Here is the target, a thioredoxin family protein from Actinomycetes, possibly one domain of a longer chain: MRVELLYFDGCPSWREAESRLIVALGRACGTSTVERVCVTDEAHAATLEFPGSPTFRVDGADLFPAADAVAGLSCRLYRTPEGLSGAPTVAQLVEALAGR

And here is the starting binder, an antibody Fv, heavy chain first and then light: VH: EVKLVESGGGLVKPGGSLKLSCAASGFTFSSYWMSWVRQSPEKRLEWVAEVRTGRNRKYYPDTVTGRFTISRDNAKNILYLEMSSLRSEDTAMYYCTRSKTFASSGLALDYWGQGTLVTVSA VL: DILLTQSPASLSASVGETVTITCRASENIKKLLAWYQQKQGKSPQLLVYNADSLEEGVPSRFSGSGSDTQFSLKINTLQPEDFGTYYCQHRYGHSLTFGGGTKLEIK

One caution before anything else: every structure and every binding result in this talk is computed, and nothing has been measured. Residue numbers simply count along each chain as shown, so they won't match the usual antibody schemes.

Now the site. The target offers a short helical stretch, A43 to L48, with the loop residues T40, D41 and E49 close by. Beside it lies a strand patch, E4, L6, E35 and V37, and around the edge sit R2, D59 and a loop at A67 to A69. It's a mixed surface: small and greasy in places, with several acids.

In the starting model, the heavy chain covers most of this. W33, R52 and R57 gather at E49, and R52 and R57 both form salt bridges with it. The third heavy loop reaches the strands: F102 lies against R2, A103 sits over L6, V37 and L48 while its backbone hydrogen-bonds to E4, S104 bonds with R2, E4 and E35, and L107 touches L48. The light chain works around the helix, with K30 paired to D41, L32 on H44, R91 on T47, Y92 on A43, and the backbone of G93 bonded to T47.

We start with R57F in the second heavy loop. Once R57F is introduced, the binder becomes neither tighter nor weaker, by prediction. The template's arginine makes a salt bridge with the target's E49. Phenylalanine has no charge to offer, and only grazes that residue. The likely reading is that this salt bridge adds little overall. The template stays as it is.

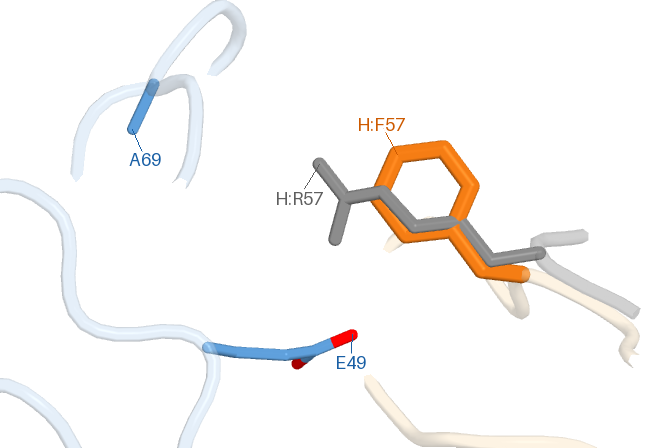
Heavy R57F beside target residues E49 and A69, with the old side chain in gray, the new one in orange and the target in blue. These views use one predicted model apiece and draw its polar contacts as dashes; the text goes by what most predictions agree on, which may be fewer bonds.

Same position, different swap: R57G. So here's the deal with the R57G variant: it is predicted to bind the target about the same. Glycine has no side chain, so the salt bridge with E49 goes and nothing steady replaces it. Heavy R52 also loses its packing against E49. Since two very different replacements leave the prediction level, the arginine's charge doesn't seem essential here. The template is unchanged.

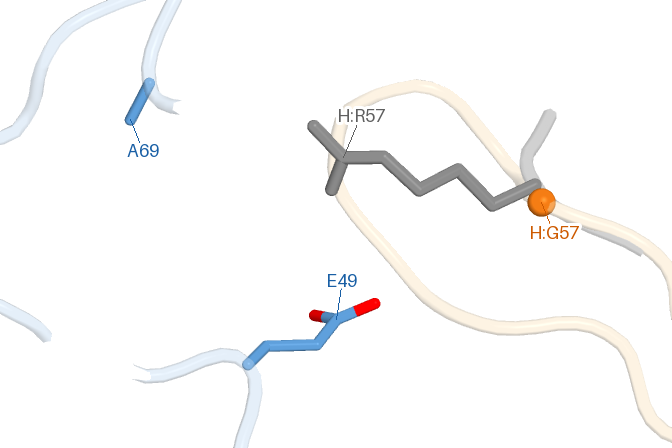
Heavy R57G, with target residues E49 and A69 drawn.

Over to the light chain, and L32R in its first loop. Predicted binding with L32R improves. Leucine only packs on the target's H44. Arginine keeps that contact, and adds a hydrogen bond to T40 and a salt bridge with D41. Light K30 gives up its own salt bridge with D41, while heavy R52 gains a bond to the backbone of T47 and heavy L107 reaches T47. A plausible reason is that a long, positive side chain suits this polar, acidic edge better than a greasy one. R32 joins the template.

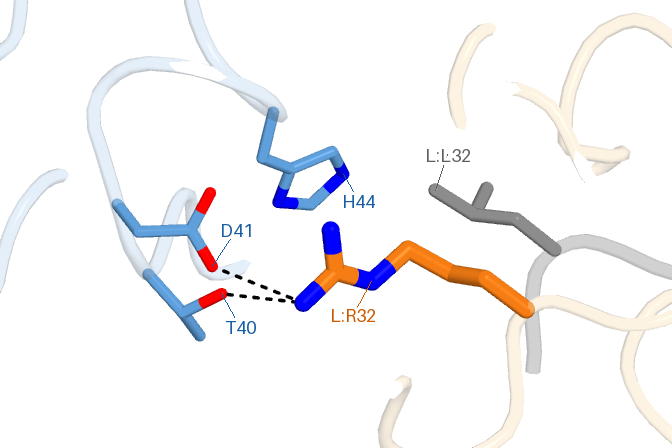
Light L32R, with target residues T40, D41 and H44 drawn.

Next is F102L, in the third heavy loop. Once F102L is introduced, the binder becomes a tighter binder, at least in the model. But look at the contacts: phenylalanine packs on the target's R2, E4 and D59, and leucine packs on the same three. Heavy S104 even loses its hydrogen bond to R2. So the contact list doesn't explain the gain; perhaps the smaller side chain simply fits better. L102 goes into the template.

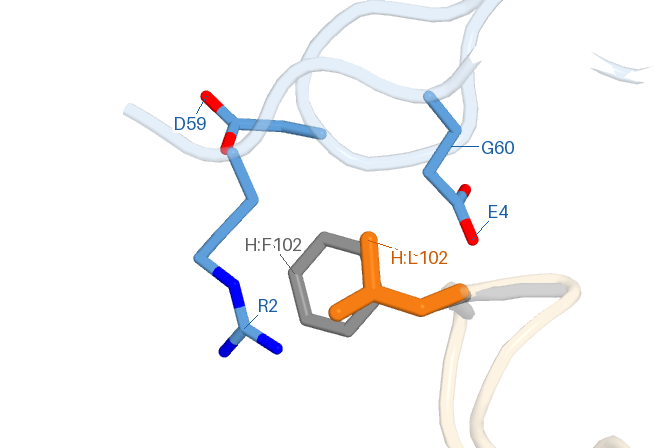
Heavy F102L, with target residues R2, E4, D59 and G60 drawn.

Now Y59K, just past the second heavy loop's contacts with E49. So here's the deal with the Y59K variant: it is predicted to bind the target far worse. That's a surprise on paper. The tyrosine makes only slight contact with E49, and the lysine makes no steady contact at all, even though its charge is opposite to the glutamate's. The contacts lost are too few to account for a drop this large. The template keeps its tyrosine.

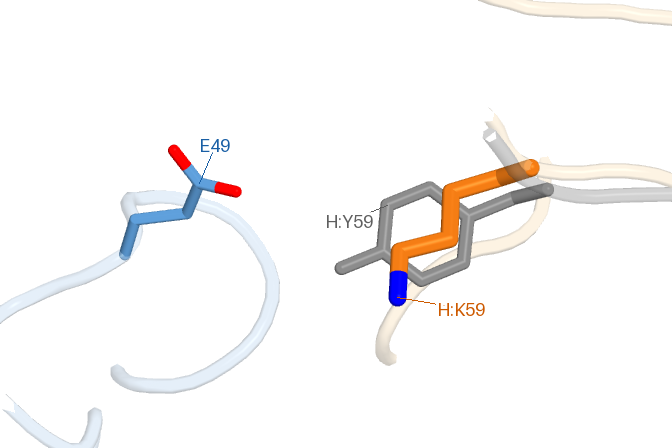
Heavy Y59K, with target residue E49 drawn.

What about the opposite charge? That's Y59E. Predicted binding with Y59E worsens, and by a lot. Glutamate loses the faint touch on E49, and heavy R52 loses its bond to the backbone of T47. Repulsion between two acids might contribute, but it can't be the whole story, because lysine fares badly too. What both variants lack is the aromatic ring. The template holds.

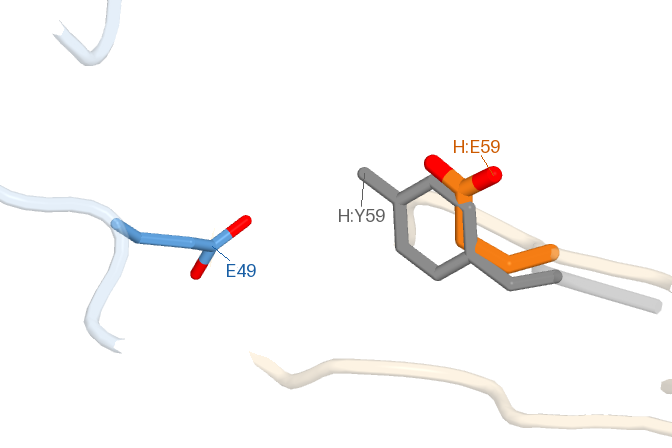
Heavy Y59E, with target residue E49 drawn.

Back to the third heavy loop, where position 102 now carries leucine, and the swap is L102A. Once L102A is introduced, the binder becomes a much weaker binder, according to the prediction. The leucine packs on R2, E4 and D59; the alanine still packs on R2 but loses the other two. The natural inference is that alanine is too small to cover this patch. Leucine stays in the template.

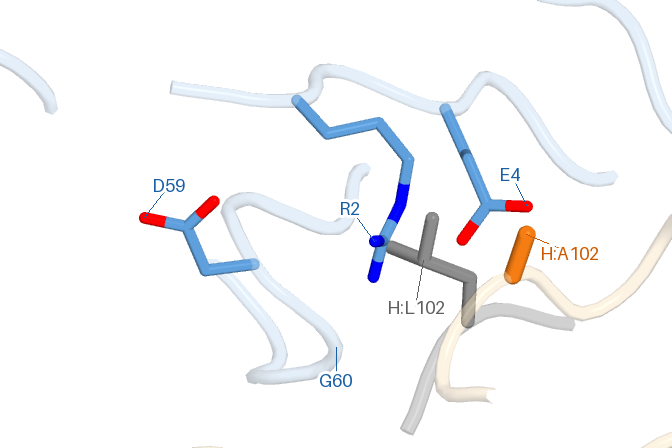
Heavy L102A, with target residues R2, E4, D59 and G60 drawn.

Here we have two swaps at once, heavy L107G and light R32F. So here's the deal with the L107G/R32F variant: it is predicted to bind the target far worse. L107 packs on the target's T47 and L48, and glycine has nothing to put there. R32 loses its bonds to T40 and H44 and its salt bridge with D41, leaving phenylalanine packed on H44. There are gains: heavy R55 packs on A67, heavy R57 bonds to the backbone of A69, and light K30 pairs with D41. They don't appear to compensate. Lost greasy and polar contacts both look relevant, but the pair can't tell us how to split the blame. The template stands.

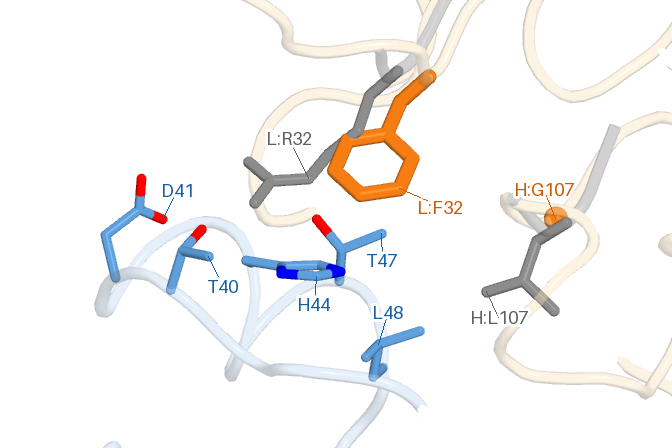
Light R32F and heavy L107G, with target residues T40, D41, H44, T47 and L48 drawn.

Another pair, both heavy: W33Y and L109I. Predicted binding with W33Y/L109I improves. At position 33, tryptophan packs on E49; tyrosine does too, and its side chain also bonds to the backbone of T47. Position 109 has no steady target contact before or after. Elsewhere, the backbone of light G93 gains a bond with the backbone of T47. The tyrosine's new polar contact is a tempting explanation, but the swaps arrive together, so neither gets sole credit. Both enter the template.

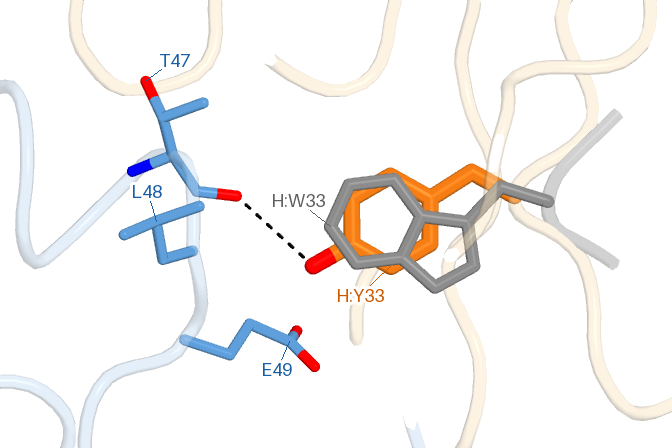
Heavy W33Y, with target residues T47, L48 and E49 drawn.

Then R55G, in the second heavy loop. Once R55G is introduced, the binder becomes neither tighter nor weaker, again by prediction. The arginine bonds to the backbone of the target's A67 and packs on that residue. Glycine does neither. Heavy Y33 picks up a bond to E49, while heavy R52 loses one to the backbone of A46. The A67 contact may simply be worth little. The template doesn't move.

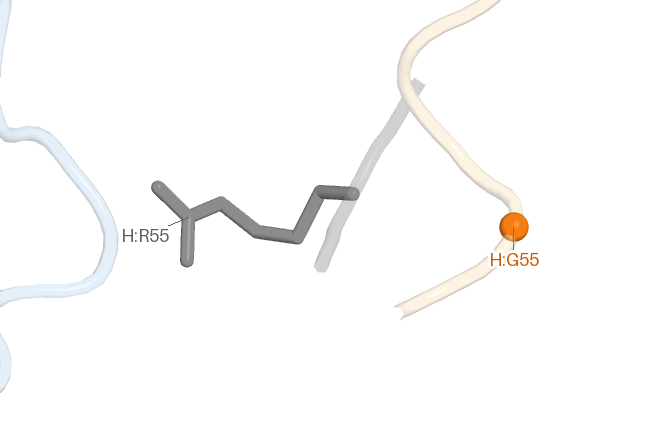
Heavy R55G, with the old binder laid onto the new pose and no target residue close enough to be drawn.

Now the third light loop, with R91H and G93H together. So here's the deal with the R91H/G93H variant: it is predicted to bind the target far worse. H91 still packs on T47, as the arginine does. H93 packs on A43 and A46 and keeps a backbone bond to T47, but the backbone-to-backbone bonds with A43 and T47 disappear. Heavy R52 loses its bond to A46, light R32 its bond to H44, and light H94 its packing on A46. Adding bulk where there was only glycine may disturb this close contact, though the two swaps aren't separated. The template remains.

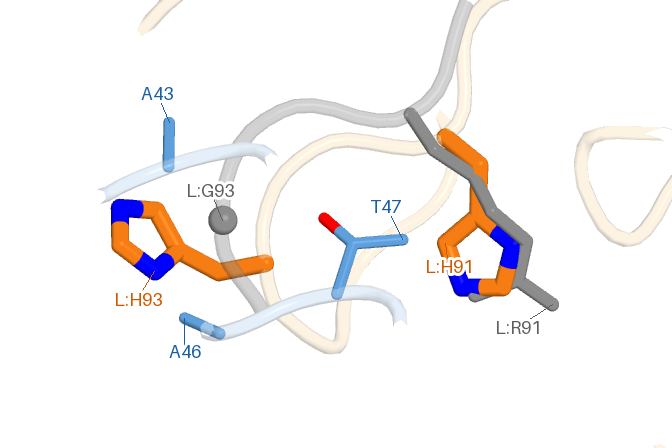
Light G93H and R91H, with target residues A43, A46 and T47 drawn.

We return to heavy position 55 with R55Y. Predicted binding with R55Y holds. Tyrosine packs on both A66 and A67 and bonds to the backbone of each, where arginine manages only A67. So there's more contact here with no predicted benefit, and with glycine there's less contact with no predicted cost. This edge of the site looks tolerant. The template keeps arginine.

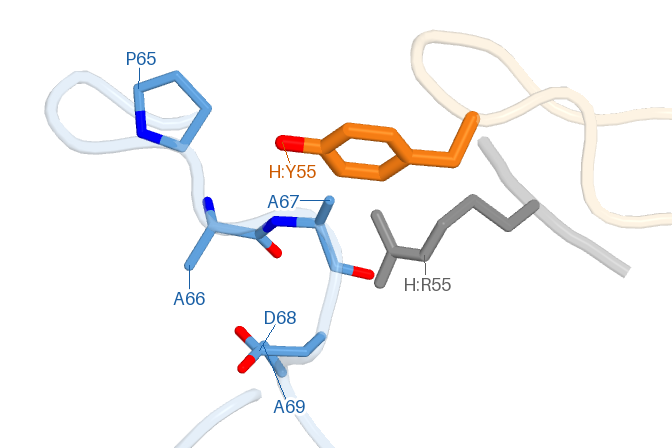
Heavy R55Y, with target residues P65, A66, A67, D68 and A69 drawn.

Next, one swap on each chain: heavy L107T and light Y92W. Once L107T/Y92W is introduced, the binder becomes a much weaker binder in the prediction. Leucine's packing on T47 and L48 shrinks to a faint touch with threonine, which is smaller and more polar. Y92 packs on A43, while W92 leaves that residue and just grazes T47. Both positions lose solid contact, so either could be responsible. Neither swap is kept.

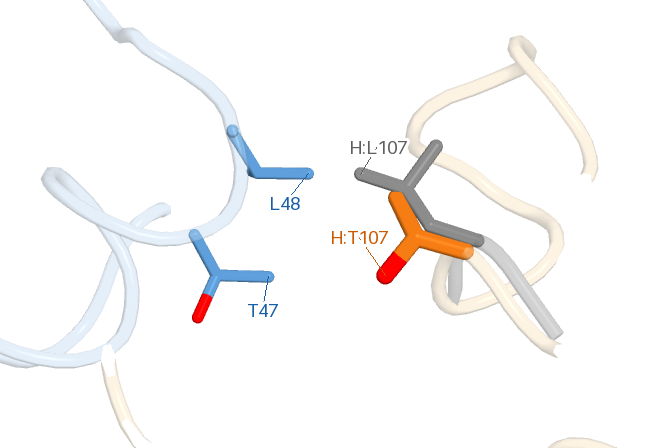
Heavy L107T, with target residues T47 and L48 drawn.

Another cross-chain pair: heavy L102D and light Y92E. So here's the deal with the L102D/Y92E variant: it is predicted to bind the target far worse. D102 does form a salt bridge with the target's R2, but it also brings a negative charge close to E4, and the packing on E4 and D59 is gone. E92 barely reaches A43 and T47. Heavy Y59 gains a bond to E49 and light K30 pairs with D41, while heavy R52 loses A46 and light G93 loses its backbone pairing with T47. Placing acids near acids is a likely problem, but the shares stay unknown. The template is retained.

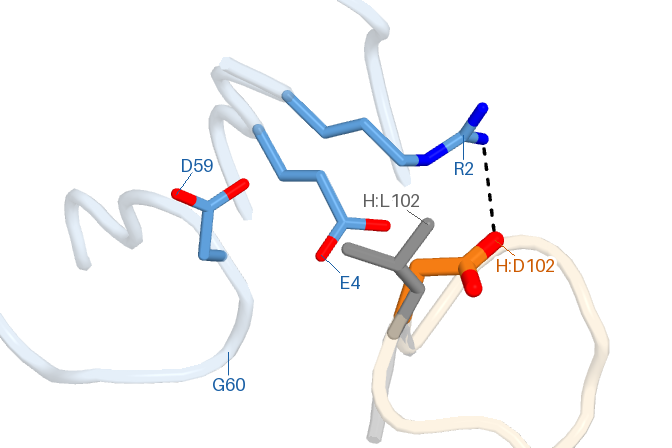
Heavy L102D, with target residues R2, E4, D59 and G60 drawn.

This time R32F comes alone on the light chain. Predicted binding with R32F worsens. Phenylalanine keeps the packing on H44 but loses the bonds to T40 and H44 and the salt bridge with D41. Light K30 takes over the pairing with D41, yet heavy R52 loses its bond to A46 and light G93 its backbone pairing with T47. The simplest inference is that a greasy ring can't replace arginine's polar contacts. Arginine stays in the template.

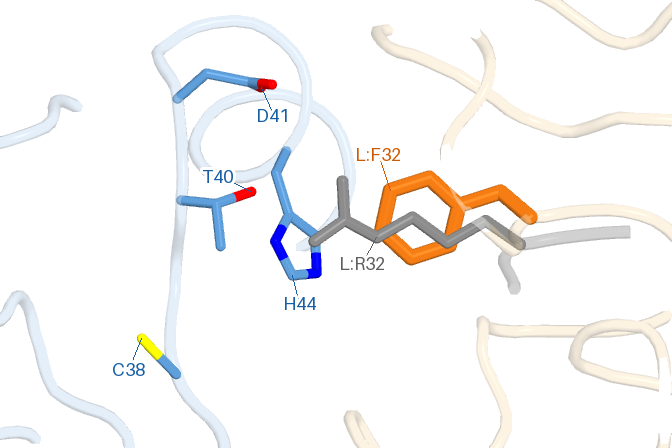
Light R32F, with target residues C38, T40, D41 and H44 drawn.

Then heavy R52E with light R32K. Once R52E/R32K is introduced, the binder becomes a much weaker binder, as predicted. The model can't settle on how this variant sits, so there are no new contacts to trust. In the template, R52 bonds to the backbones of A46 and T47 and packs on T47 and E49. Glutamate reverses the charge beside E49, which probably hurts. Lysine at 32 keeps the positive charge, but its own effect can't be read here. The template carries on.

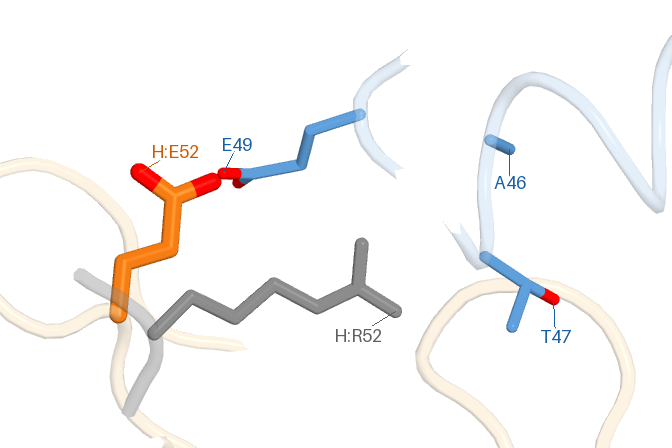
Heavy R52E laid onto the earlier design's pose, with target residues A46, T47 and E49 drawn.

And A103F, in the middle of the third heavy loop. So here's the deal with the A103F variant: it is predicted to bind the target far worse. The backbone bond to E4 survives, and so does packing on L6 and L48. Contact with V37 is lost, contact with the target's own R57 appears, and heavy R52 loses its bond to A46. Phenylalanine is far larger than alanine, and probably too big for this spot. Alanine stays.

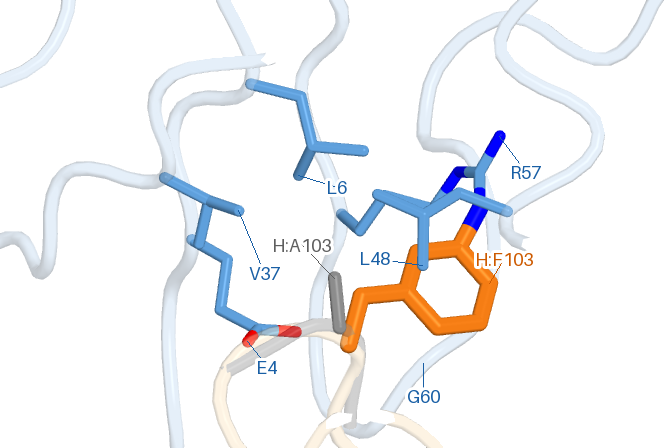
Heavy A103F, with target residues E4, L6, V37, L48, R57 and G60 drawn.

That was the last variant, so the template is now the overall best: the start plus heavy W33Y, F102L and L109I and light L32R. It is predicted to bind far better than the start, and the model is confident about its interface. Here is the finished design, heavy then light: VH: EVKLVESGGGLVKPGGSLKLSCAASGFTFSSYYMSWVRQSPEKRLEWVAEVRTGRNRKYYPDTVTGRFTISRDNAKNILYLEMSSLRSEDTAMYYCTRSKTLASSGLAIDYWGQGTLVTVSA VL: DILLTQSPASLSASVGETVTITCRASENIKKRLAWYQQKQGKSPQLLVYNADSLEEGVPSRFSGSGSDTQFSLKINTLQPEDFGTYYCQHRYGHSLTFGGGTKLEIK

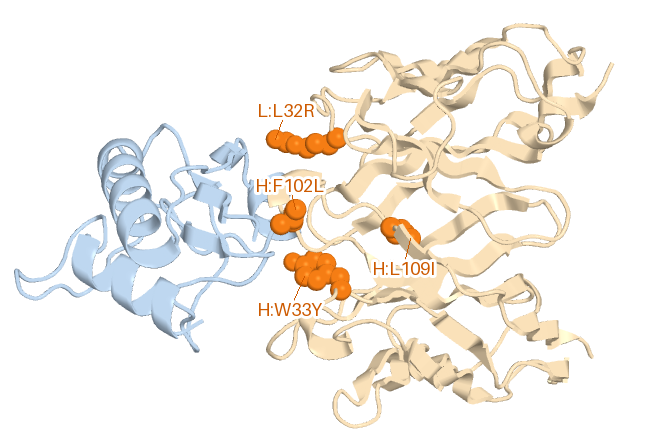
The whole final complex, with the target in pale blue, the binder in pale orange and the side chains that differ from the start as orange spheres.

So what does this target want from a binder? Over the strands, the predictions favor a small residue at heavy 103, where alanine sits and phenylalanine fares badly, and a mid-sized greasy one at heavy 102. There, leucine beats phenylalanine, and alanine is much worse. Aspartate also fails at 102, though only alongside another swap. Leucine at heavy 107 looks valuable against T47 and L48, but both of its replacements come in pairs, so hold that one loosely.

Around the helix, the predictions favor arginine at light 32, facing T40, D41 and H44. Leucine and phenylalanine both do worse there, while lysine is untested on its own. Keeping light G93 and Y92, and a positive residue at heavy 52, seems prudent, but again the evidence comes only from paired swaps. Tyrosine at heavy 33 belongs to a favorable pair. Tyrosine at heavy 59 matters more than its contacts suggest, since either charge is costly there.

Heavy 55 and 57 look forgiving, which may make them useful places to adjust other properties. What to avoid, on these predictions, is bulk over the strand patch, a side chain too short to fill heavy 102, and, more tentatively, new acids facing E4 or E49.